Researcher: A phenylalanine in a loop of the target meets both chains of my antibody Fv. The target is an aspartate/glutamate/uridylate kinase domain-containing protein from Gammaproteobacteria.

Its sequence is: MSLTVIKLGGSLMRSSELQYWLNSIFQVKRNSILILVPGGGEFADSIRKIQNNSNFNDEIAHKLALLAMAQYGYFLTSINSNIKIIRNINNLSVKKDSYNSYLWLPDSLLDDSLEIPKTWDITSDSISLWLATKLFAKKLIIIKSKKITLNKSKITEHGQSNDLDKGFASMHEKYQGDLFCLHKSEYNKLESILSEK

The starting Fv, numbered sequentially along each chain, is: VH: EVQLVESGGDLVKPGGSLKLSCAASRFTFSNYNMSWVRQTPDKRLEWVATITAYLGITYYPDSVKGRFTISRDNAKNTLYLQMSSLRSEDTAMYYCARLDDSYIAYWGQGTSVTVSS VL: DVVMTQTPLSLPVSLGDQASISCRSSQSLLRKNGINFLHWYLQKPGQSPKVLMYKASNRFSGVSDRFSGSGSGTDFTLKISRVEAEDLGVYFCSQGLFPKTTFGAGTKLELK

This is the structural model for those sequences.
């Protein structure tokens, strides 16, 4: 039994590929656990615009980012009726259905002092890495609408001069699973990645 | 200092059941992934079970899968191992273990389980 | 499963000697993040194991600087620059690629 964390970028919100990704994740029964982390989408974009004018502190920005991801998560449930939500600690390993696919709503972290630094520049990538690390995920798959070079070396180098980058780099050093970055068009590669050991 | 105290070890017959407990203190138990590791009479160490702090995801090796259940009660700062269908090869000292990311930072004192006719 | 092979299984020493313990894994423990998930534990007589080194070369808090770890991938070494009586016991290496962690058979460091 293995666990994979899949982060679905919020920039897919208006993409035709979104339904293909959701179908592949939630309609295929597997002998593994898939946990989908929603991106912030247009909800997070609105918060960034407001922050430019209102000068939020980082703690409030972190809370608003978690709420934006949860809003995008609920939007995803309107697109695919097979989505099962998980918000809080549940004993997934106790139920037969616990190796199904789940959408995680990260606003469950709002009142939790879990070890995510609240001074991080809030991205769903950072939260998905934290979750994958905490759950001993074998794979973390990040799905983007643009080609992104996930370069941990650049983040680490800049993190030597920035606490937010240091926090992310420190968490990355704890993650021992594989990391995949896929373009939104690559939904046909998901099964081959999931079947890798 | 981090403190982990196991209890519940006993002499049992093959096919029997036993529940081990580990009382945790002097750290925030609910923040840490926890494991059980056993040391067999030949002094070899073998991982037995892991439970995550967040969402309570559990992991087992094939040797105990389906027979052992790890659980935790964060309100009581207690880790459990429910063992069933015990076999002679399950005879070991059982240690409670606190994980600091990928390694066992703290071990308990152990509780002895003997499975014998 | 990842098999961990320790050599020697028994290492007789005199106090003040240097000591070296080898650990080999059947698979690379170096992940793409550049970290080797190889750890060392010491079990003194009559005690439970205690962590000594983590991620190949990092000493755990309170561990003497007489201990050093090296190696990468499949081959790792633990060195003790000057053996003291408190260092006697059984040393275990472990791969920490959770959830399926495995241990070496141990190396007993004992007086000649």
């Amino acid at each position: 039994m293995s666990l994979t964390v899949i982060k679905l970028g919020g920039s897919l919100m208006r993409s035709s590929e979104l339904q293909y990704w959701l179908n592949s994740i939630f309609q295929v029964k597997r002998n593994s656990i898939l946990i989908l982390v929603p991106g912030g989408g247009e909800f997070a974009d609105s918060i960034r615009k407001i922050q430019n004018n209102s000068n939020f502190n980082d703690e409030i920005a972190h809370k608003l980012a978690l709420l934006a991801m949860a809003q995008y998560g609920y939007f995803l449930t309107s697109i695919n009726s097979n989505i099962k939500i998980i918000r809080n600690i549940n004993n997934l390993s106790v139920k037969k259905d616990s190796y199904n696919s789940y959408l995680w709503l990260p606003d469950s972290l709002l009142d939790d002092s879990l070890e995510i630094p609240k001074t991080w520049d809030i991205t769903s990538d950072s939260i998905s890495l934290w979750l994958a690390t905490k759950l001993f995920a074998k794979k973390l798959i990040i799905i983007k609408s643009k080609k992104i070079t996930l370069n941990k070396s650049k983040i680490t180098e800049h993190g030597q001069s920035n606490d937010l980058d240091k926090g992310f780099a420190s968490m990355h050093e704890k993650y021992q699973g594989d990391l995949f970055c896929l373009h939104k068009s690559e939904y046909n590669k998901l099964e081959s990645i999931l079947s890798e050991k | 200092e981090v403190q982990l105290v196991e209890s519940g070890g006993d002499l049992v017959k093959p096919g029997g059941s036993l529940k081990l407990s580990c009382a945790a203190s002097r750290f925030t138990f609910s923040n840490y992934n926890m494991s059980w590791v056993r040391q067999t009479p030949d002094k070899r160490l073998e991982w037995v079970a892991t439970i995550t702090a967040y969402l309570g995801i559990t992991y087992y090796p094939d040797s105990v899968k389906g027979r052992f259940t790890i659980s935790r009660d964060n309100a009581k700062n207690t880790l459990y191992l429910q063992m069933s269908s015990l076999r002679s090869e399950d005879t070991a000292m059982y240690y409670c273990a606190r994980l600091d990311d990928s390694y066992i930072a703290y071990w308990g004192q152990g509780t002895s389980v003997t499975v014998s006719s | 499963d990842v098999v961990m092979t320790q050599t020697p299984l028994s290492l007789p020493v005199s106090l003040g000697d240097q000591a070296s313990i080898s650990c080999r894994s059947s698979q690379s423990l170096l992940r793409k993040n550049g970290i080797n998930f190889l750890h060392w534990y010491l079990q003194k007589p009559g005690q439970s194991p205690k962590v000594l080194m983590y991620k190949a070369s990092n000493r755990f808090s309170g561990v003497s600087d007489r201990f050093s770890g090296s190696g990468s991938g499949t081959d790792f070494t633990l060195k003790i620059s000057r053996v003291e009586a408190e260092d006697l016991g059984v040393y275990f290496c472990s791969q920490g690629l959770f959830p399926k962690t495995t241990f070496g058979a141990g190396t007993k460091l004992e007086l000649k």

How do they fit together?

Modeller: All structures and binding effects here are predicted, and none of these binders has been made or tested. That phenylalanine is target Phe136, surrounded by heavy Asn33, Thr50, Thr52, Tyr59 and Leu99, and light Phe98. Heavy CDR2 covers a hydrophobic patch around target Leu135, while light CDR1 lies along target His172 to Gln176. Each mutant is compared with the reference, the best design so far.

Researcher: What's the verdict on light Lys100Ser?

Modeller: Favourable: predicted binding improves. Neither side chain at this CDR3 position makes lasting contact with the target, so the contacts don't explain the gain. This mutant becomes the reference.

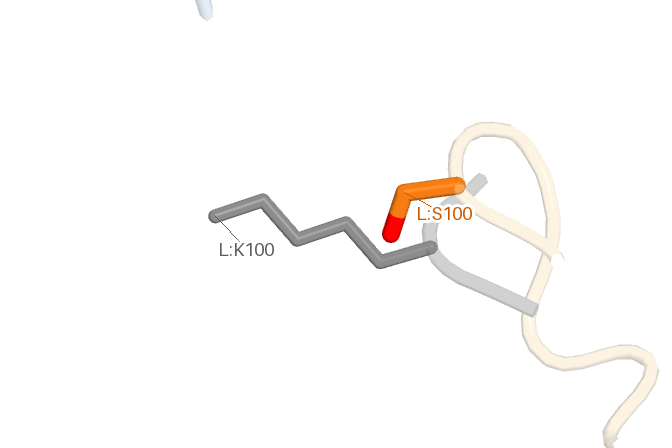
Light Lys100Ser, with the old side chain gray and the new one orange; target residues, blue in close-ups, are too distant to appear here. Here and below, any dashes link polar atoms that lie close in one sampled model; the text goes by what most predictions agree on, which may be fewer bonds.

Researcher: Classify the effect of heavy Tyr59Trp/Leu99Tyr on affinity: enhancing, neutral, or detrimental?

Modeller: Detrimental, by prediction. In CDR2, heavy Tyr59 rests against target Met1 and Phe136 and hydrogen-bonds to the Leu135 backbone. Tryptophan lacks that hydroxyl and only grazes Met1 and Leu135. In CDR3, tyrosine at heavy 99 loses leucine's contact with Phe136. The larger rings may fit poorly, but I can't separate their effects. The reference stays.

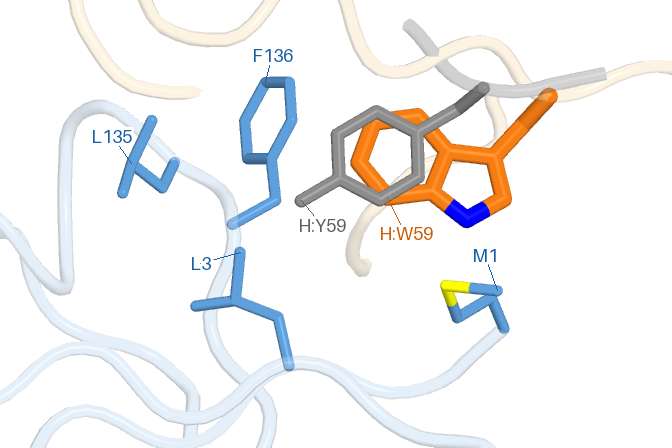
Heavy Tyr59Trp with target Met1, Leu3, Leu135 and Phe136.

Researcher: Can you tell me whether heavy Leu55Glu improves or worsens binding?

Modeller: It's predicted to worsen it. This CDR2 leucine lies against target Ile86, Asn88, Trp104 and Leu135. Glutamate instead hydrogen-bonds to the backbone of target Ile89 and Asn90, and heavy Asn31 and Asn33 lose bonds to the target backbone. A charged group probably suits the largely hydrophobic patch poorly. The mutation is dropped.

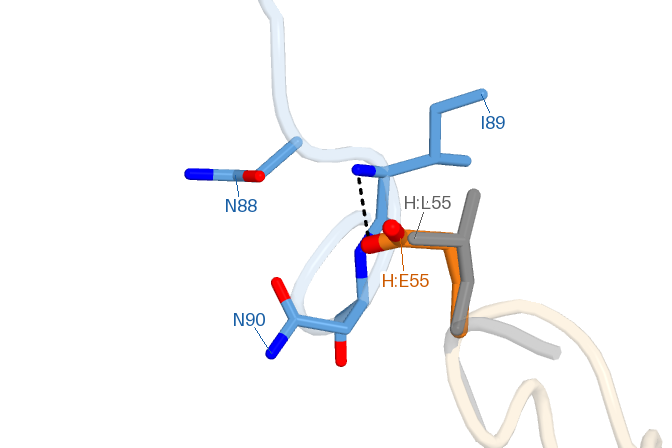
Heavy Leu55Glu, with the old binder overlaid on the new pose, beside target Asn88, Ile89 and Asn90.

Researcher: What's the verdict on heavy Leu55Phe/light Ile35Met?

Modeller: Favourable, with stronger modelled binding. Heavy Phe55 keeps leucine's partners, adds target Arg87, Leu92 and Leu131, and forms backbone-to-backbone hydrogen bonds with Asn88 and Leu92. In CDR1, light Met35 settles against target Glu173, which isoleucine only brushes. The ring plausibly fills the patch better, though neither mutation is assessed alone. Both join the reference.

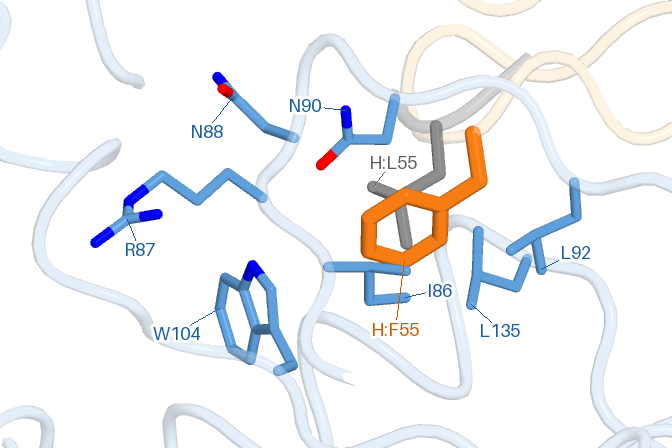
Heavy Leu55Phe among target Ile86, Arg87, Asn88, Leu92, Trp104 and Leu135.

Researcher: Is heavy Asn31Tyr/light Phe37Gln enhancing, neutral, or detrimental?

Modeller: Detrimental to computed affinity. Each sits in its chain's CDR1. Heavy Tyr31 keeps its backbone bond to target Lys134 and adds a bond to Ser113. Light Gln37 touches target Gln176, as phenylalanine does, and also hydrogen-bonds to it. However, light Phe98 loses its backbone bond to Gln176, and heavy Thr50 leaves target Phe136. Those losses may outweigh the new bonds. Neither mutation is kept.

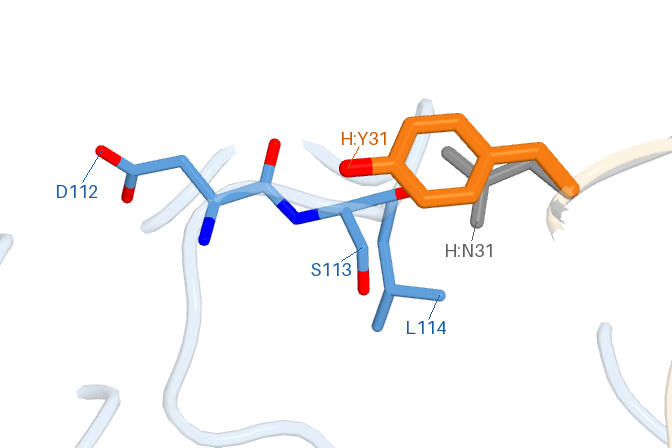
Heavy Asn31Tyr beside target Asp112, Ser113 and Leu114.

Researcher: Does heavy Ile57Leu improve or worsen binding?

Modeller: Neither; the prediction looks neutral. This CDR2 residue stays on target Leu135 and trades Leu3 for Leu92, while heavy Leu99 slips off target Phe136. One hydrophobic contact seems to stand in for another. The reference keeps isoleucine.

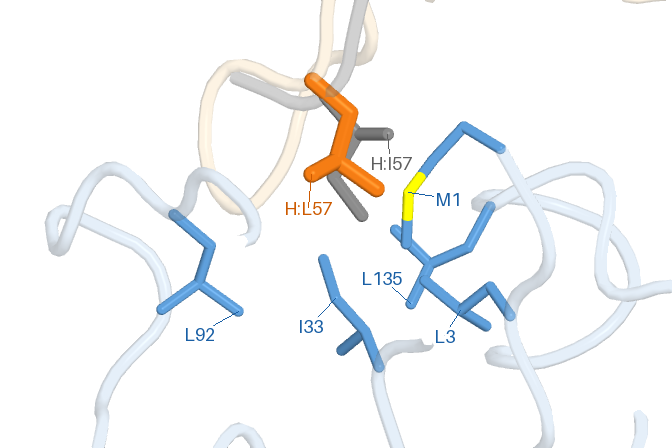
Heavy Ile57Leu with target Met1, Leu3, Ile33, Leu92 and Leu135.

Researcher: And the verdict on heavy Ile57Leu/light Met35Lys?

Modeller: Neutral. Predicted binding is about the same. Heavy Leu57 makes the same trade, and light Lys35 lies against target Glu173 as methionine does, with no salt bridge despite the opposite charges. Target Phe136 loses heavy Tyr59 and Leu99 but gains light Pro99, which suggests some freedom around that ring. The reference is unchanged.

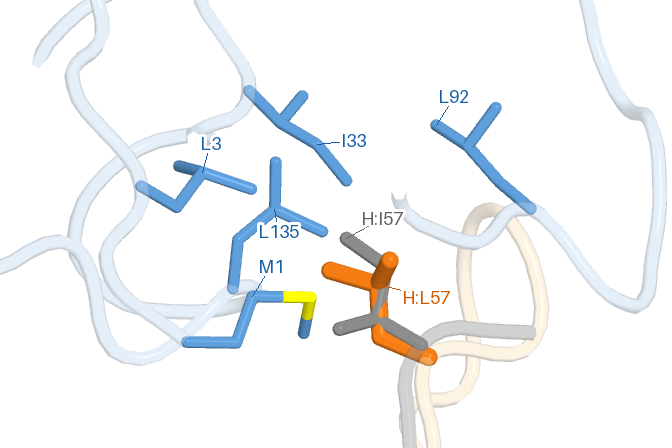
Heavy Ile57Leu in the double mutant, near target Leu3, Leu92 and Leu135.

Researcher: How would you classify light Gly34Tyr?

Modeller: Neutral for modelled affinity. The CDR1 glycine just skims target Lys152, and tyrosine finds no stable partner, so its ring apparently adds little. Light Arg31 gains a bond to the target Gln176 backbone without clear benefit. Glycine stays.

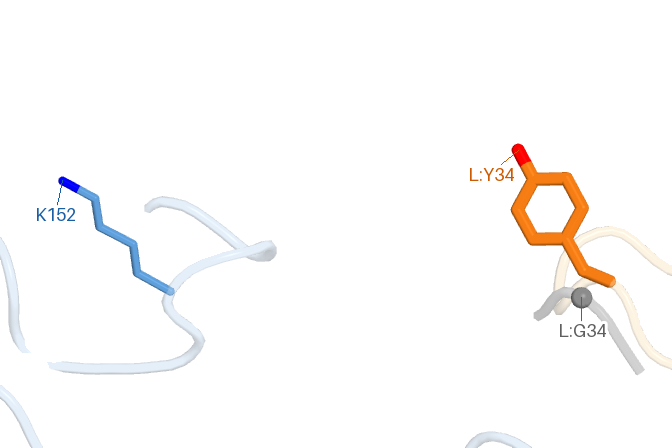
Light Gly34Tyr near target Lys152.

Researcher: Can you tell me whether heavy Ala53Pro/light Phe37Tyr improves or worsens binding?

Modeller: It greatly worsens predicted binding. In CDR2, heavy Pro53 reaches target Lys134, whereas alanine has no settled contact. Light Tyr37 stays on target Gln176 and bonds to the Glu173 backbone. But heavy Tyr54 loses contact with target Asn88, and heavy Phe55 loses its backbone bond to that residue. Proline may distort the loop, although the added hydroxyl could also be responsible. Both are discarded.

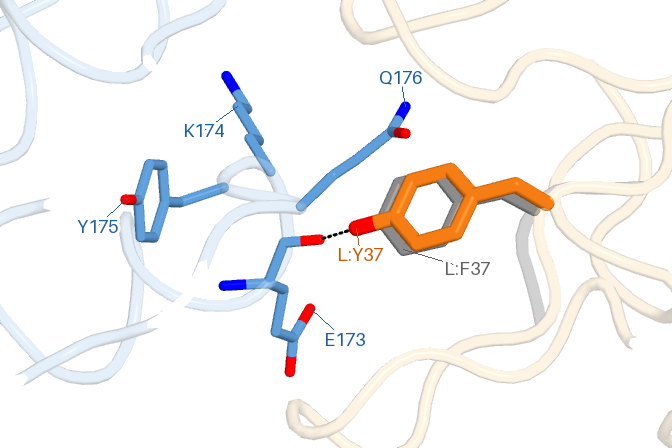
Light Phe37Tyr with target Glu173, Lys174, Tyr175 and Gln176.

Researcher: What's the verdict on heavy Thr28Tyr/light Phe37Leu?

Modeller: Unfavourable, with much weaker binding expected. Heavy position 28, in CDR1, has no persistent target contact either way. Light Leu37 still meets target Gln176, but light Gly96 loses its backbone bond there, and heavy Thr50 and Tyr59 come off target Phe136. Perhaps the light Phe37 ring braces its neighbours, though this pair doesn't isolate it. The reference stands.

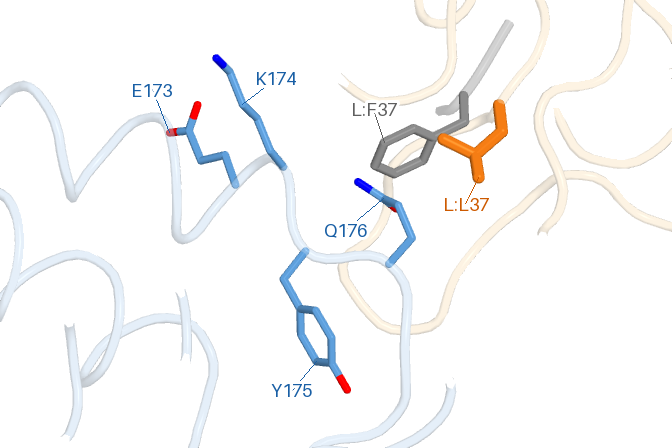
Light Phe37Leu beside target Glu173 through Gln176.

Researcher: Classify heavy Leu99Val: enhancing, neutral, or detrimental?

Modeller: Neutral, as computed. The shorter valine hardly reaches target Phe136, which leucine rests against, and heavy Tyr59 also loses that contact. Neither contact seems essential, so their loss alone is unlikely to explain the heavy Tyr59Trp/Leu99Tyr result. Leucine remains.

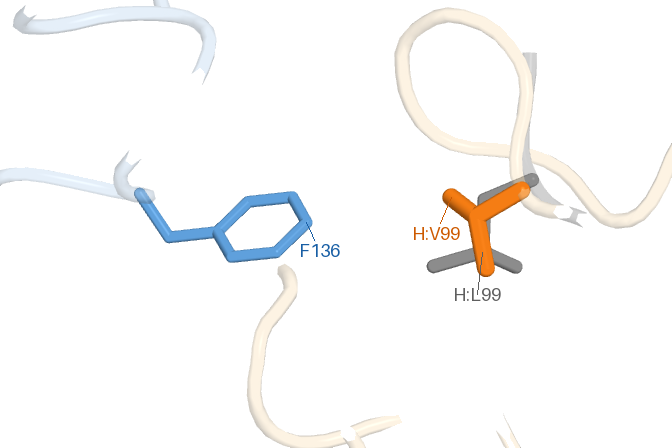
Heavy Leu99Val beside target Phe136.

Researcher: Does light Asn33Tyr improve or worsen binding?

Modeller: Worsens it, in the prediction. This CDR1 asparagine hydrogen-bonds to the backbone of target His172, Glu173 and Tyr175. Tyrosine gives up those bonds and lies against target Lys152, Ile155 and His172, while light Lys32 loses its salt bridge to target Asp178. A compact amide probably suits this exposed backbone better than a bulky ring. Asparagine is retained.

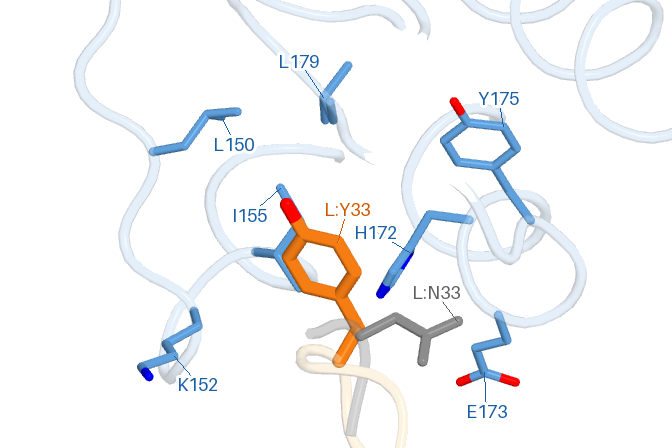
Light Asn33Tyr with target Lys152, Ile155, His172, Glu173 and Tyr175.

Researcher: Your verdict on heavy Tyr54Thr/light Phe37Met?

Modeller: Unfavourable: modelled binding is far weaker. In CDR2, heavy Tyr54 contacts target Asn88 and Trp130, whereas threonine touches Leu135 instead. Heavy Phe55 loses target Arg87 and its backbone bond to Asn88. Light Met37 keeps target Gln176, but heavy Asp101 leaves target Lys174. Removing either aromatic ring could account for the drop, and the reference keeps both.

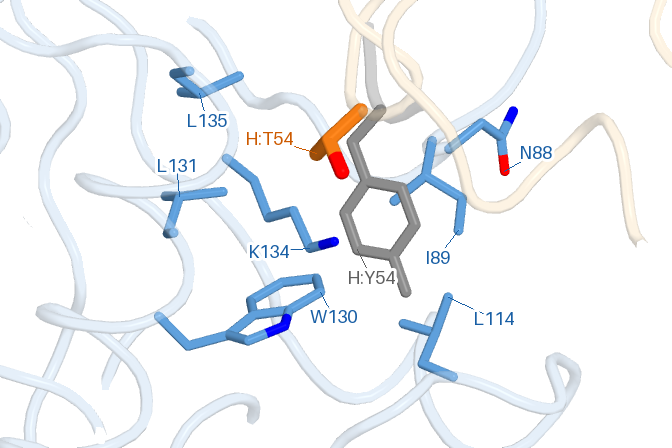
Heavy Tyr54Thr among target Asn88, Trp130, Leu131, Lys134 and Leu135.

Researcher: How do you classify heavy Gly56Asn?

Modeller: Neutral for predicted affinity. This CDR2 glycine lightly touches target Asn90 and Asn91, while asparagine sits against Asn91 and hydrogen-bonds to it. Heavy Phe55 loses target Leu131 and heavy Ile57 loses target Leu135, which may cancel the gain. It isn't carried forward.

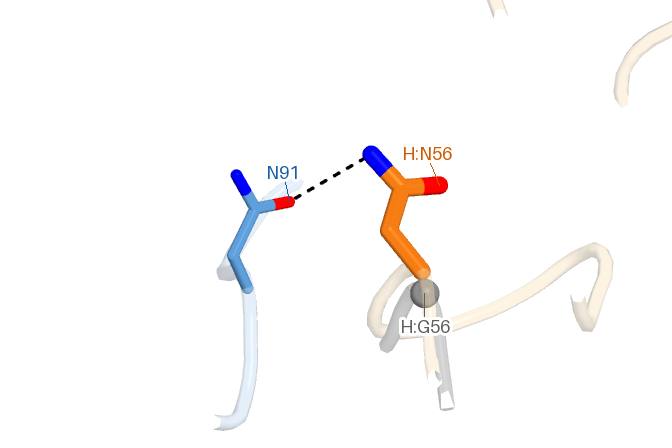
Heavy Gly56Asn beside target Asn91.

Researcher: Which design is best overall?

Modeller: The one carrying heavy Leu55Phe and light Ile35Met/Lys100Ser. It is predicted to bind far better than the start, and its interface is modelled with confidence.

Its sequence is: VH: EVQLVESGGDLVKPGGSLKLSCAASRFTFSNYNMSWVRQTPDKRLEWVATITAYFGITYYPDSVKGRFTISRDNAKNTLYLQMSSLRSEDTAMYYCARLDDSYIAYWGQGTSVTVSS VL: DVVMTQTPLSLPVSLGDQASISCRSSQSLLRKNGMNFLHWYLQKPGQSPKVLMYKASNRFSGVSDRFSGSGSGTDFTLKISRVEAEDLGVYFCSQGLFPSTTFGAGTKLELK

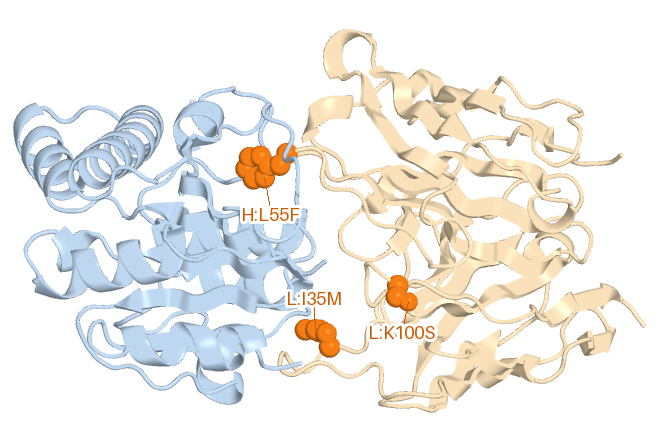
The whole final complex, with the target pale blue, the binder pale orange, and the side chains from heavy Leu55Phe and light Ile35Met/Lys100Ser as orange spheres.

Researcher: So what does this target want from a binder?

Modeller: The predictions favour a large hydrophobic side chain at heavy 55, filling the patch around target Ile86, Trp104 and Leu135, and a small amide at light 33, bonding to the target backbone between His172 and Tyr175. They also favour serine over lysine at light 100, for no evident reason at the interface.

Phenylalanine at light 37, against target Gln176, and tyrosine at heavy 54, against target Trp130, look worth keeping, though that evidence comes only from paired mutations. The same caution applies to methionine at light 35 and tyrosine at heavy 59. Target Phe136 stays enclosed by both chains, but there is latitude: heavy 99 accepts leucine or valine, and nearby heavy 57 accepts isoleucine or leucine.

The predictions argue against glutamate at heavy 55, tyrosine at light 33 and, less certainly, proline at heavy 53 or bigger rings at heavy 59 and 99. They also favour preserving the binder's backbone hydrogen bonds to target Asn88 and Gln176, since mutants that lose any of them fare worse even when they gain contacts elsewhere.